The target is an aminoglycoside phosphotransferase domain-containing protein from Archaea.

Target sequence: MVHGDFHPWNVMFHKGTDFTVLDRSRGEYGEAADDVSAMTINYLFFGLLKTEGNAIDRGLKKLYNLFFDTYLEKTCNYELLEIIQQFYAFRWLVVASPVWYPNISLDTHRKLFNFIKNVLEAKTFEYKEVDGYFE

Starting minibinder sequence: MSRRRRRRLKFLMQIIKEILDKADDEQFEQILEALERYGINSDDDDDGLTNIVLEWAKIIKKKKQ

Co-folded model of the target and the binder:
Amino acid sequence: MVHGDFHPWNVMFHKGTDFTVLDRSRGEYGEAADDVSAMTINYLFFGLLKTEGNAIDRGLKKLYNLFFDTYLEKTCNYELLEIIQQFYAFRWLVVASPVWYPNISLDTHRKLFNFIKNVLEAKTFEYKEVDGYFE
Amino acid sequence: MSRRRRRRLKFLMQIIKEILDKADDEQFEQILEALERYGINSDDDDDGLTNIVLEWAKIIKKKKQ
Repeated sequence: MVHGDFHPWNVMFHKGTDFTVLDRSRGEYGEAADDVSAMTINYLFFGLLKTEGNAIDRGLKKLYNLFFDTYLEKTCNYELLEIIQQFYAFRWLVVASPVWYPNISLDTHRKLFNFIKNVLEAKTFEYKEVDGYFE
Repeated sequence: MSRRRRRRLKFLMQIIKEILDKADDEQFEQILEALERYGINSDDDDDGLTNIVLEWAKIIKKKKQ
């Protein structure tokens, strides 16, 4: 069967992209950060898998940056960048667990855990330099 | 997520970071094996996260002289 137009970009912008749900409402920054990390982590994961180093695929990185640029412009929720780190770390543990992706290589596992350690050291999440966290 | 759950996640992630910073290559492989056994299969799996933290702490402790 020829796959249709299923693409991570289409999933991110068509499914679960109601920005009012990702809004900066009181006490909801944790929920927004959880949702944003969940919606975006597959861009990082598959972007990493498409290359042989720590850099993610250039096209997927552009889409990732466009999401964050658009999200921040529309919601003004810049405080999310101060709290999303722990949600990414948690999401990477879920990705690293064999339930979702049972055949991740040791090399890829090391990069995911590097991201966990590095992102938890960051005071502010730097989404434009996101592949640096894999080092 | 409630404020309490957010604080708990931050606390557990700090412990995980400290464990990962201390692990050598052999311990890292044991960490991965433990992850396979106790796996985290959803964002609501607080028991899974707590269990994995406890198992990983045992791995680091066993290599002390």

All structures and changes in binding described here come from computation, not from experiment.

## Round 1: L9F+D44I

L9F+D44I, when placed in the starting design, shifts predicted binding very favorably. Phe9, in the binder's first helix, meets the same target residues as leucine did: Gln86, Phe87 and Phe90. In the binder's loop, Ile44 reaches target Phe90, whereas aspartate had no stable partner. More nonpolar surface against this aromatic patch probably helps, though neither mutation can be credited alone. The variant becomes the working design.

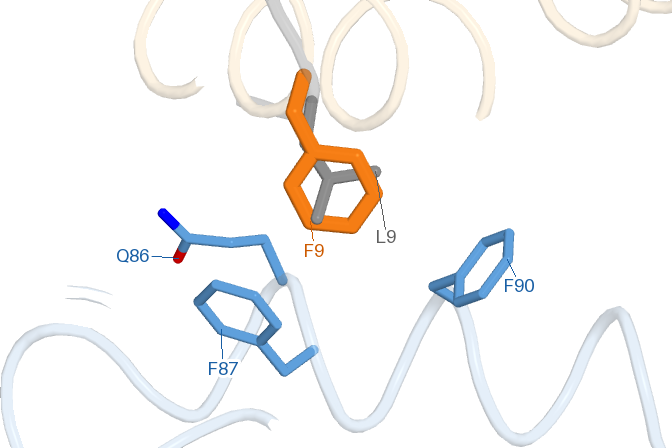
L9F beside target Gln86, Phe87 and Phe90, with the old side chain gray, the new one orange and target residues blue. In every panel, a dashed line is a polar contact in that particular model; the text goes by what most predictions agree on, which may be fewer bonds.

## Round 2: F9M+D25E+S42Q

Predicted engagement of the target by the F9M+D25E+S42Q variant wanes. Met9 keeps the ring's partners, Glu25 preserves the salt bridge to target Arg110, and position 42 remains peripheral. Among other losses, binder Ile40 leaves target Phe90, so poorer coverage of the aromatic patch may contribute.

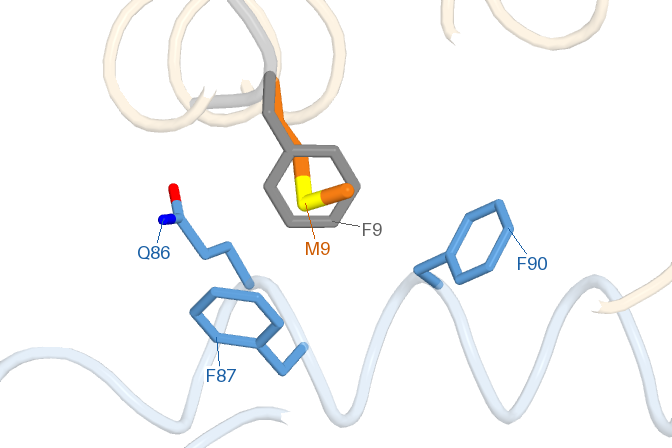
F9M with target Gln86, Phe87 and Phe90.

## Round 3: G39P

G39P yields a binder expected to grip the target more firmly than the working design. The loop glycine only grazed target Ser97, whereas proline rests against target Val99. Proline offers a nonpolar ring and restricts the backbone, and either property could explain the gain. The mutation is retained.

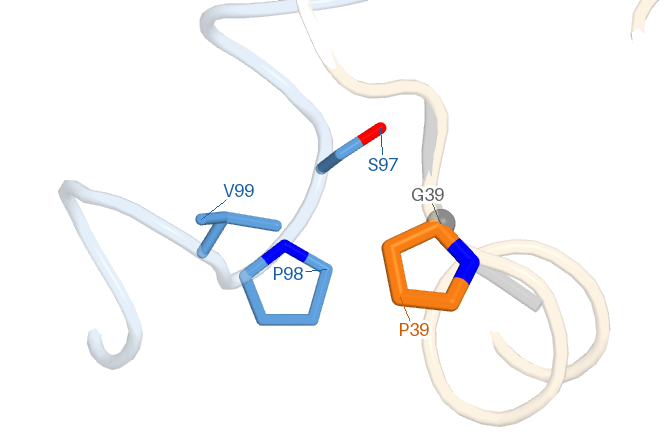
G39P near target Ser97, Pro98 and Val99.

## Round 4: D21E

For D21E, predicted binding is essentially flat. The longer side chain turns a glancing contact with target Lys117 into a steady one, but brings its negative charge near target Glu121. These effects may cancel, and the binder keeps Asp21.

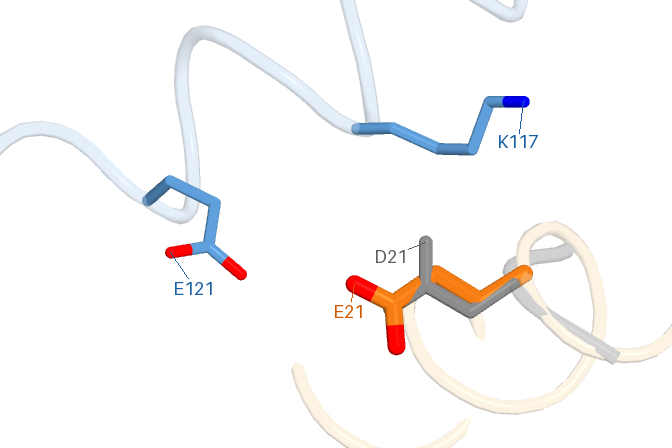
D21E with target Lys117 and Glu121.

## Round 5: I40L+S42P

Placed in the working design, I40L+S42P shifts computed binding unfavorably. Leu40 still touches target Phe90 and Leu93 but loses the backbone hydrogen bond to Ser97. Pro42 stays on target Val94, adding Trp100 and a backbone hydrogen bond to Arg91. This mix of gains and losses does not readily explain the decline.

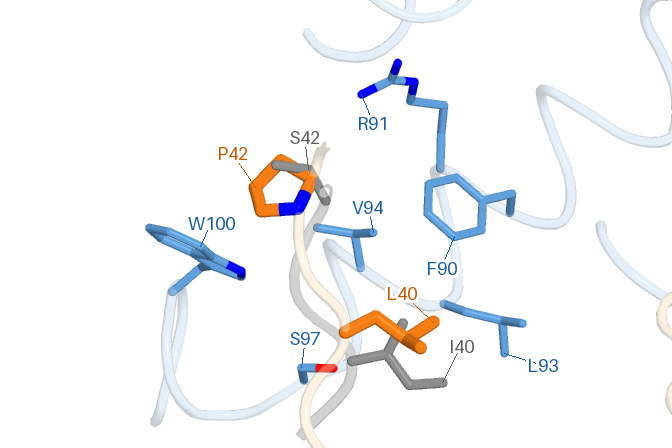
I40L+S42P among target Phe90, Arg91, Leu93, Val94, Ser97 and Trp100.

## Round 6: M1H+L20W

Modelled engagement by the M1H+L20W variant falls sharply. His1 gives up only faint terminal contacts. Trp20 retains leucine's target partners, Phe113, Ile116 and Lys117, and extends to Leu93, while binder Trp56 loses target Phe113. The bulky indole may crowd a site that leucine already fills.

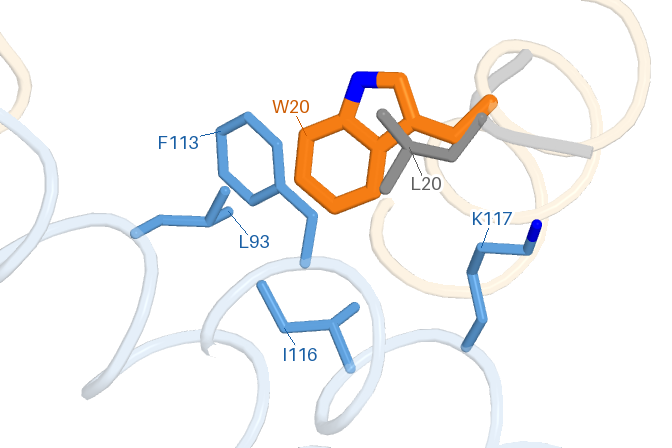
L20W against target Leu93, Phe113, Ile116 and Lys117.

## Round 7: M13F+D21E

M13F+D21E gives a binder predicted to hold the target less firmly than the working design. Phe13 lies among the same target residues as methionine (Gln86, Ala89, Phe90, Leu93 and Leu120), and Glu21 again approaches target Glu121. Since D21E alone is neutral, the likelier cause is a rigid ring fitting less well than flexible methionine.

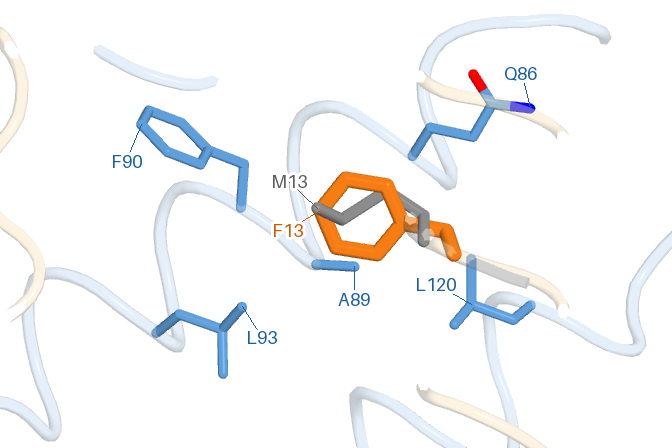
M13F among target Gln86, Ala89, Phe90, Leu93 and Leu120.

## Round 8: M1D+F9Y+D21L

For M1D+F9Y+D21L, predicted binding is down. Asp1 has no stable partner, Leu21 settles against target Lys117, and Tyr9 keeps the contacts of phenylalanine. A hydroxyl may be costly to bury by the aromatic patch, but the contacts reveal no clear cause.

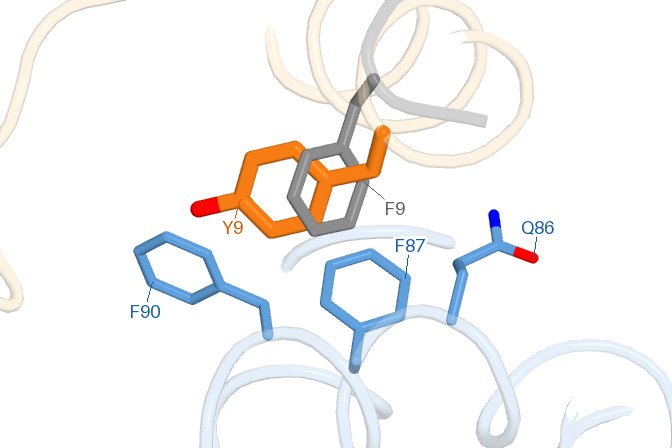
F9Y beside target Gln86, Phe87 and Phe90.

## Round 9: K17F+D25Y

Introducing K17F+D25Y shifts modelled binding very unfavorably. Phe17 keeps target Leu120 but leaves Glu121 for Gln86 and Ala89, and Tyr25 replaces the salt bridge to target Arg110 with a hydrogen bond and packing. The binder changes position, and its Phe9 loses target Gln86 and Phe87. Removing charges that complement the target plausibly unsettles the interface.

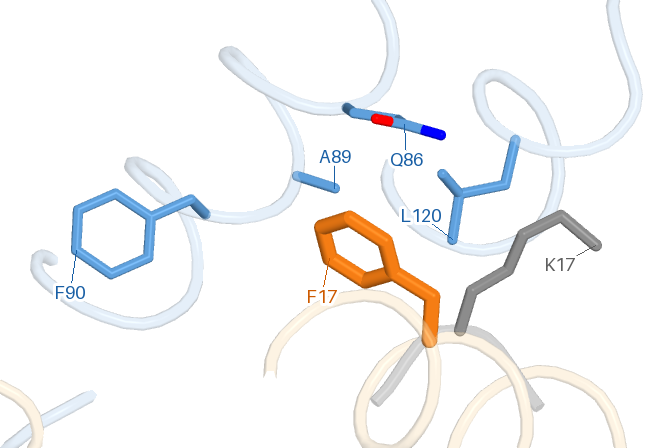
K17F near target Gln86, Ala89, Phe90 and Leu120, with the old binder superimposed on the new pose.

## Round 10: K10Y+I40Y+S42Y

Computed engagement by the K10Y+I40Y+S42Y variant weakens. Tyr10 adds target Phe87, Tyr42 adds target Trp100, and Tyr40 exchanges target Leu93 for Val94. However, binder Met13 loses target Phe90, Leu93 and Leu120, suggesting that the rings gain their contacts at the expense of central packing.

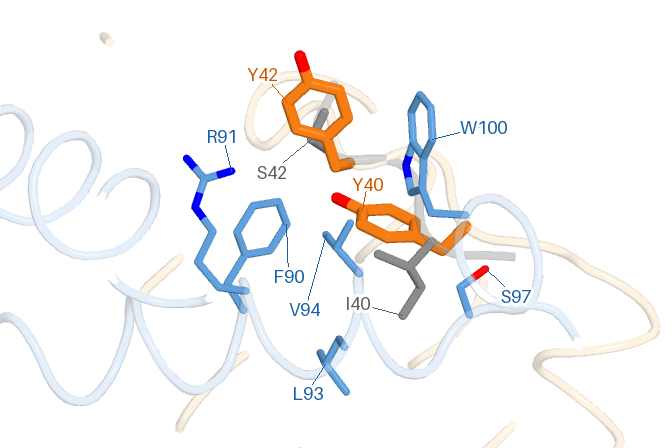
I40Y+S42Y with target Phe90, Leu93, Val94, Ser97 and Trp100.

## Round 11: K17V+D21Q

K17V+D21Q yields a binder expected to grip far less firmly than the working design. Val17 touches target Leu120 but no longer Glu121, which instead hydrogen-bonds to binder Gln21. Binder Met13 and Leu20 also lose contacts. Short, branched and uncharged, valine may seat the first helix less well than lysine.

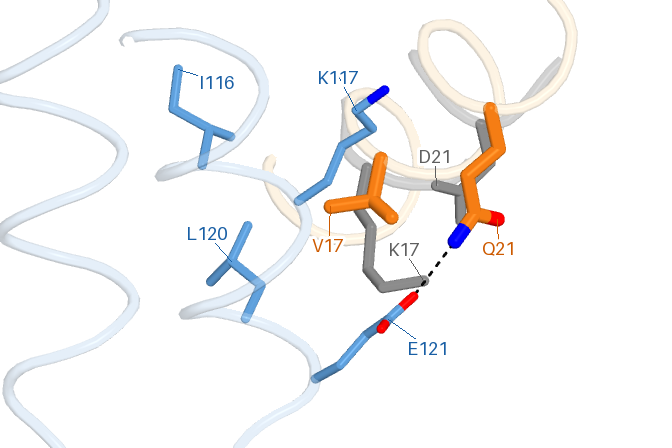
K17V+D21Q facing target Ile116, Lys117, Leu120 and Glu121.

## Round 12: K17W+I40W

With K17W+I40W, predicted binding is down. Trp17 adds target Lys117 and a hydrogen bond to Glu121, while Trp40 spreads onto target Val94 but forfeits the backbone bond to Ser97. Binder Met13 loses target Ala89 and Leu93, and binder Pro39 loses target Val99. Added bulk again appears to displace existing contacts.

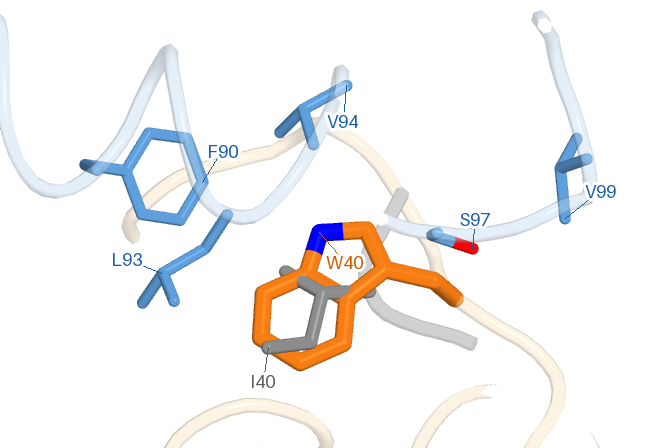
I40W with target Phe90, Leu93, Val94, Ser97 and Val99.

## Round 13: S42P

S42P, placed alone in the working design, leaves predicted binding about where it was. Proline touches target Val94 as serine did, although the binder sits differently, and the mutation is not kept. The decline in round 5 therefore seems to involve I40L, alone or together with the proline.

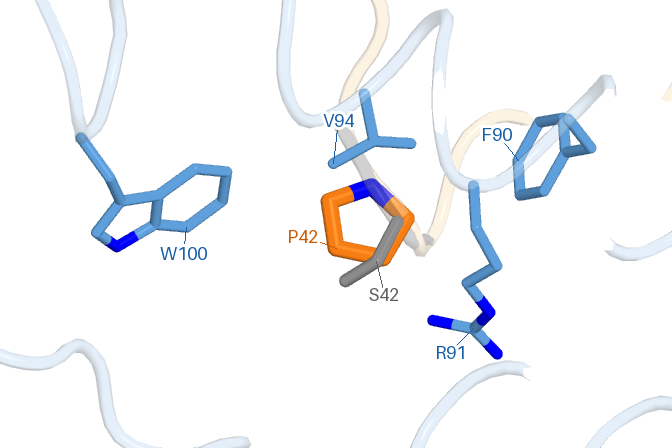
S42P near target Phe90, Arg91, Val94 and Trp100.

## Round 14: L32I+I40K

Modelled engagement by the L32I+I40K variant diminishes. Ile32 preserves the contacts with target His109 and Phe113. Lys40 abandons target Phe90, Leu93 and Ser97 and merely brushes Trp100, probably because its charge is ill suited to this largely nonpolar surface.

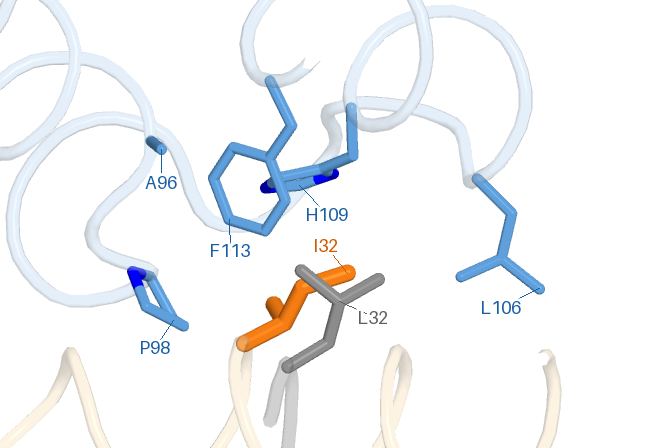
L32I with target Ala96, Pro98, Leu106, His109 and Phe113.

## Round 15: I31L+L32I+I40L

I31L+L32I+I40L produces a binder predicted to grip more firmly than the working design. In the second helix, Leu31 gains target Phe113 and Ile32 adds target Pro98. Leu40 trades target Phe90 for Val94, and its backbone hydrogen bond moves from target Ser97 to Trp100. Because L32I and I40L each appear in earlier unfavorable variants, the benefit may lie in I31L or in joint repacking. All three are carried forward.

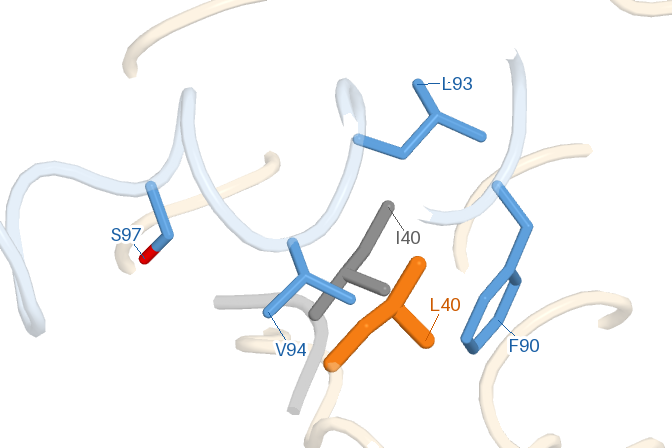
I40L beside target Phe90, Leu93, Val94 and Ser97.

## Round 16: K17Y+F28Q+L40Y

For K17Y+F28Q+L40Y, computed binding is steeply down. Tyr17 makes a hydrogen bond to target Glu121 where lysine made a salt bridge. Gln28 keeps target Phe113 but loses Leu106, His109 and Arg110. Tyr40 bonds to the backbone of target Leu93 instead of to Trp100, and binder Pro39 leaves target Val99 and Trp100. Any of these losses could contribute.

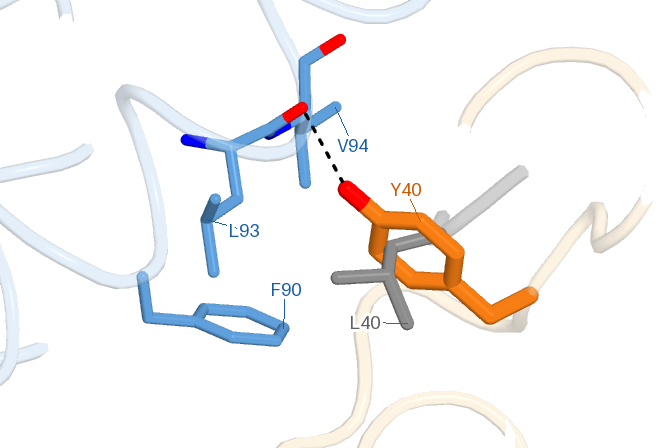
L40Y against target Phe90, Leu93 and Val94.

## Round 17: L35Y

L35Y, placed in the working design, shifts predicted binding very unfavorably. Leucine lay against target Ala96, Ser97 and Phe113, with a backbone hydrogen bond to Ser97. Tyrosine loses that bond and Phe113, instead reaching target Pro98 and bonding to the Leu93 backbone. Binder Leu31 and Ile32 lose their newly acquired contacts, suggesting that the site is too tight for this ring.

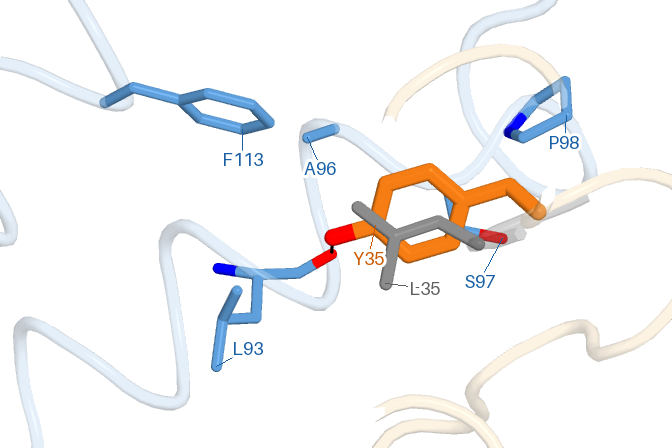
L35Y among target Leu93, Ala96, Ser97, Pro98 and Phe113.

## Round 18: F28L

Predicted engagement by the F28L variant persists essentially unchanged. Leu28 loses target His109 but keeps Leu106, Arg110 and Phe113, so a nonpolar side chain may suffice here without being aromatic. The working design retains Phe28.

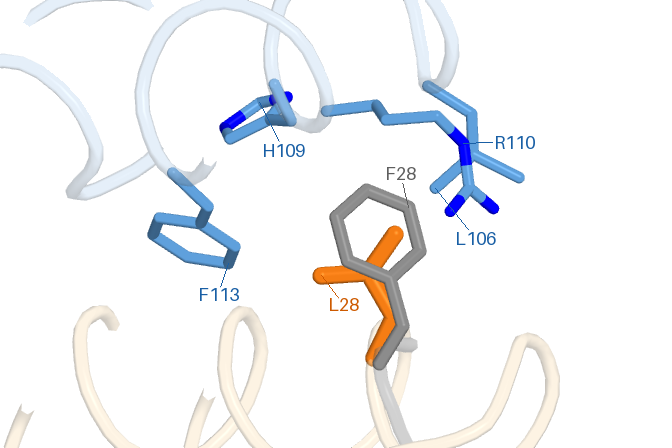
F28L with target Leu106, His109, Arg110 and Phe113.

## The resulting design

The best design overall carries L9F+I31L+L32I+G39P+I40L+D44I. It is predicted to bind far better than the starting design, and its interface is modelled with confidence.

Final sequence: MSRRRRRRFKFLMQIIKEILDKADDEQFEQLIEALERYPLNSDIDDDGLTNIVLEWAKIIKKKKQ

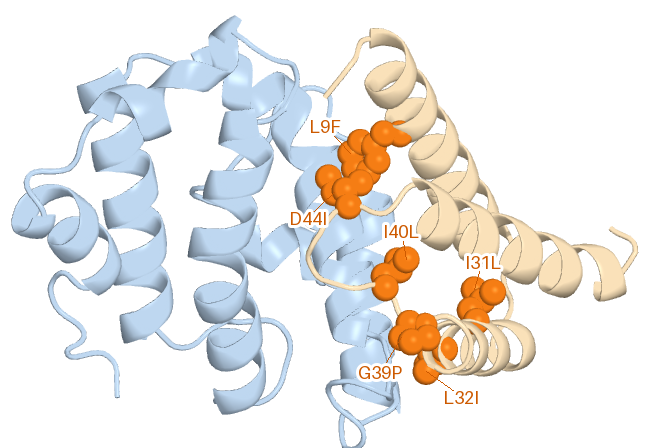
The final complex, with the target pale blue, the binder pale orange and side chains that differ from the start as orange spheres.

The predictions favor a closely fitted nonpolar interface. Binder Phe9 and Ile44 cover target Phe87 and Phe90, and flexible binder Met13 spans target Ala89, Phe90 and Leu120. Aliphatic side chains at binder positions 20, 31, 32 and 35 surround target Phe113, joined by binder Trp56 and either phenylalanine or leucine at 28. In the binder's loop, proline at 39 suits target Val99 and Trp100, while position 40 favors isoleucine or leucine, apparently depending on its neighbors. Complementary charges flank this surface, with binder Lys17 facing target Glu121 and binder Asp25 facing target Arg110.

The predictions most clearly disfavor tyrosine at binder position 35. On the less direct evidence of combined mutations, they also argue against aromatic residues at 13, 20 and 40, lysine at 40, glutamine at 28 and replacement of Phe9 or Lys17. Larger side chains often add contacts of their own, yet tend to lower predicted binding when other binder residues lose theirs.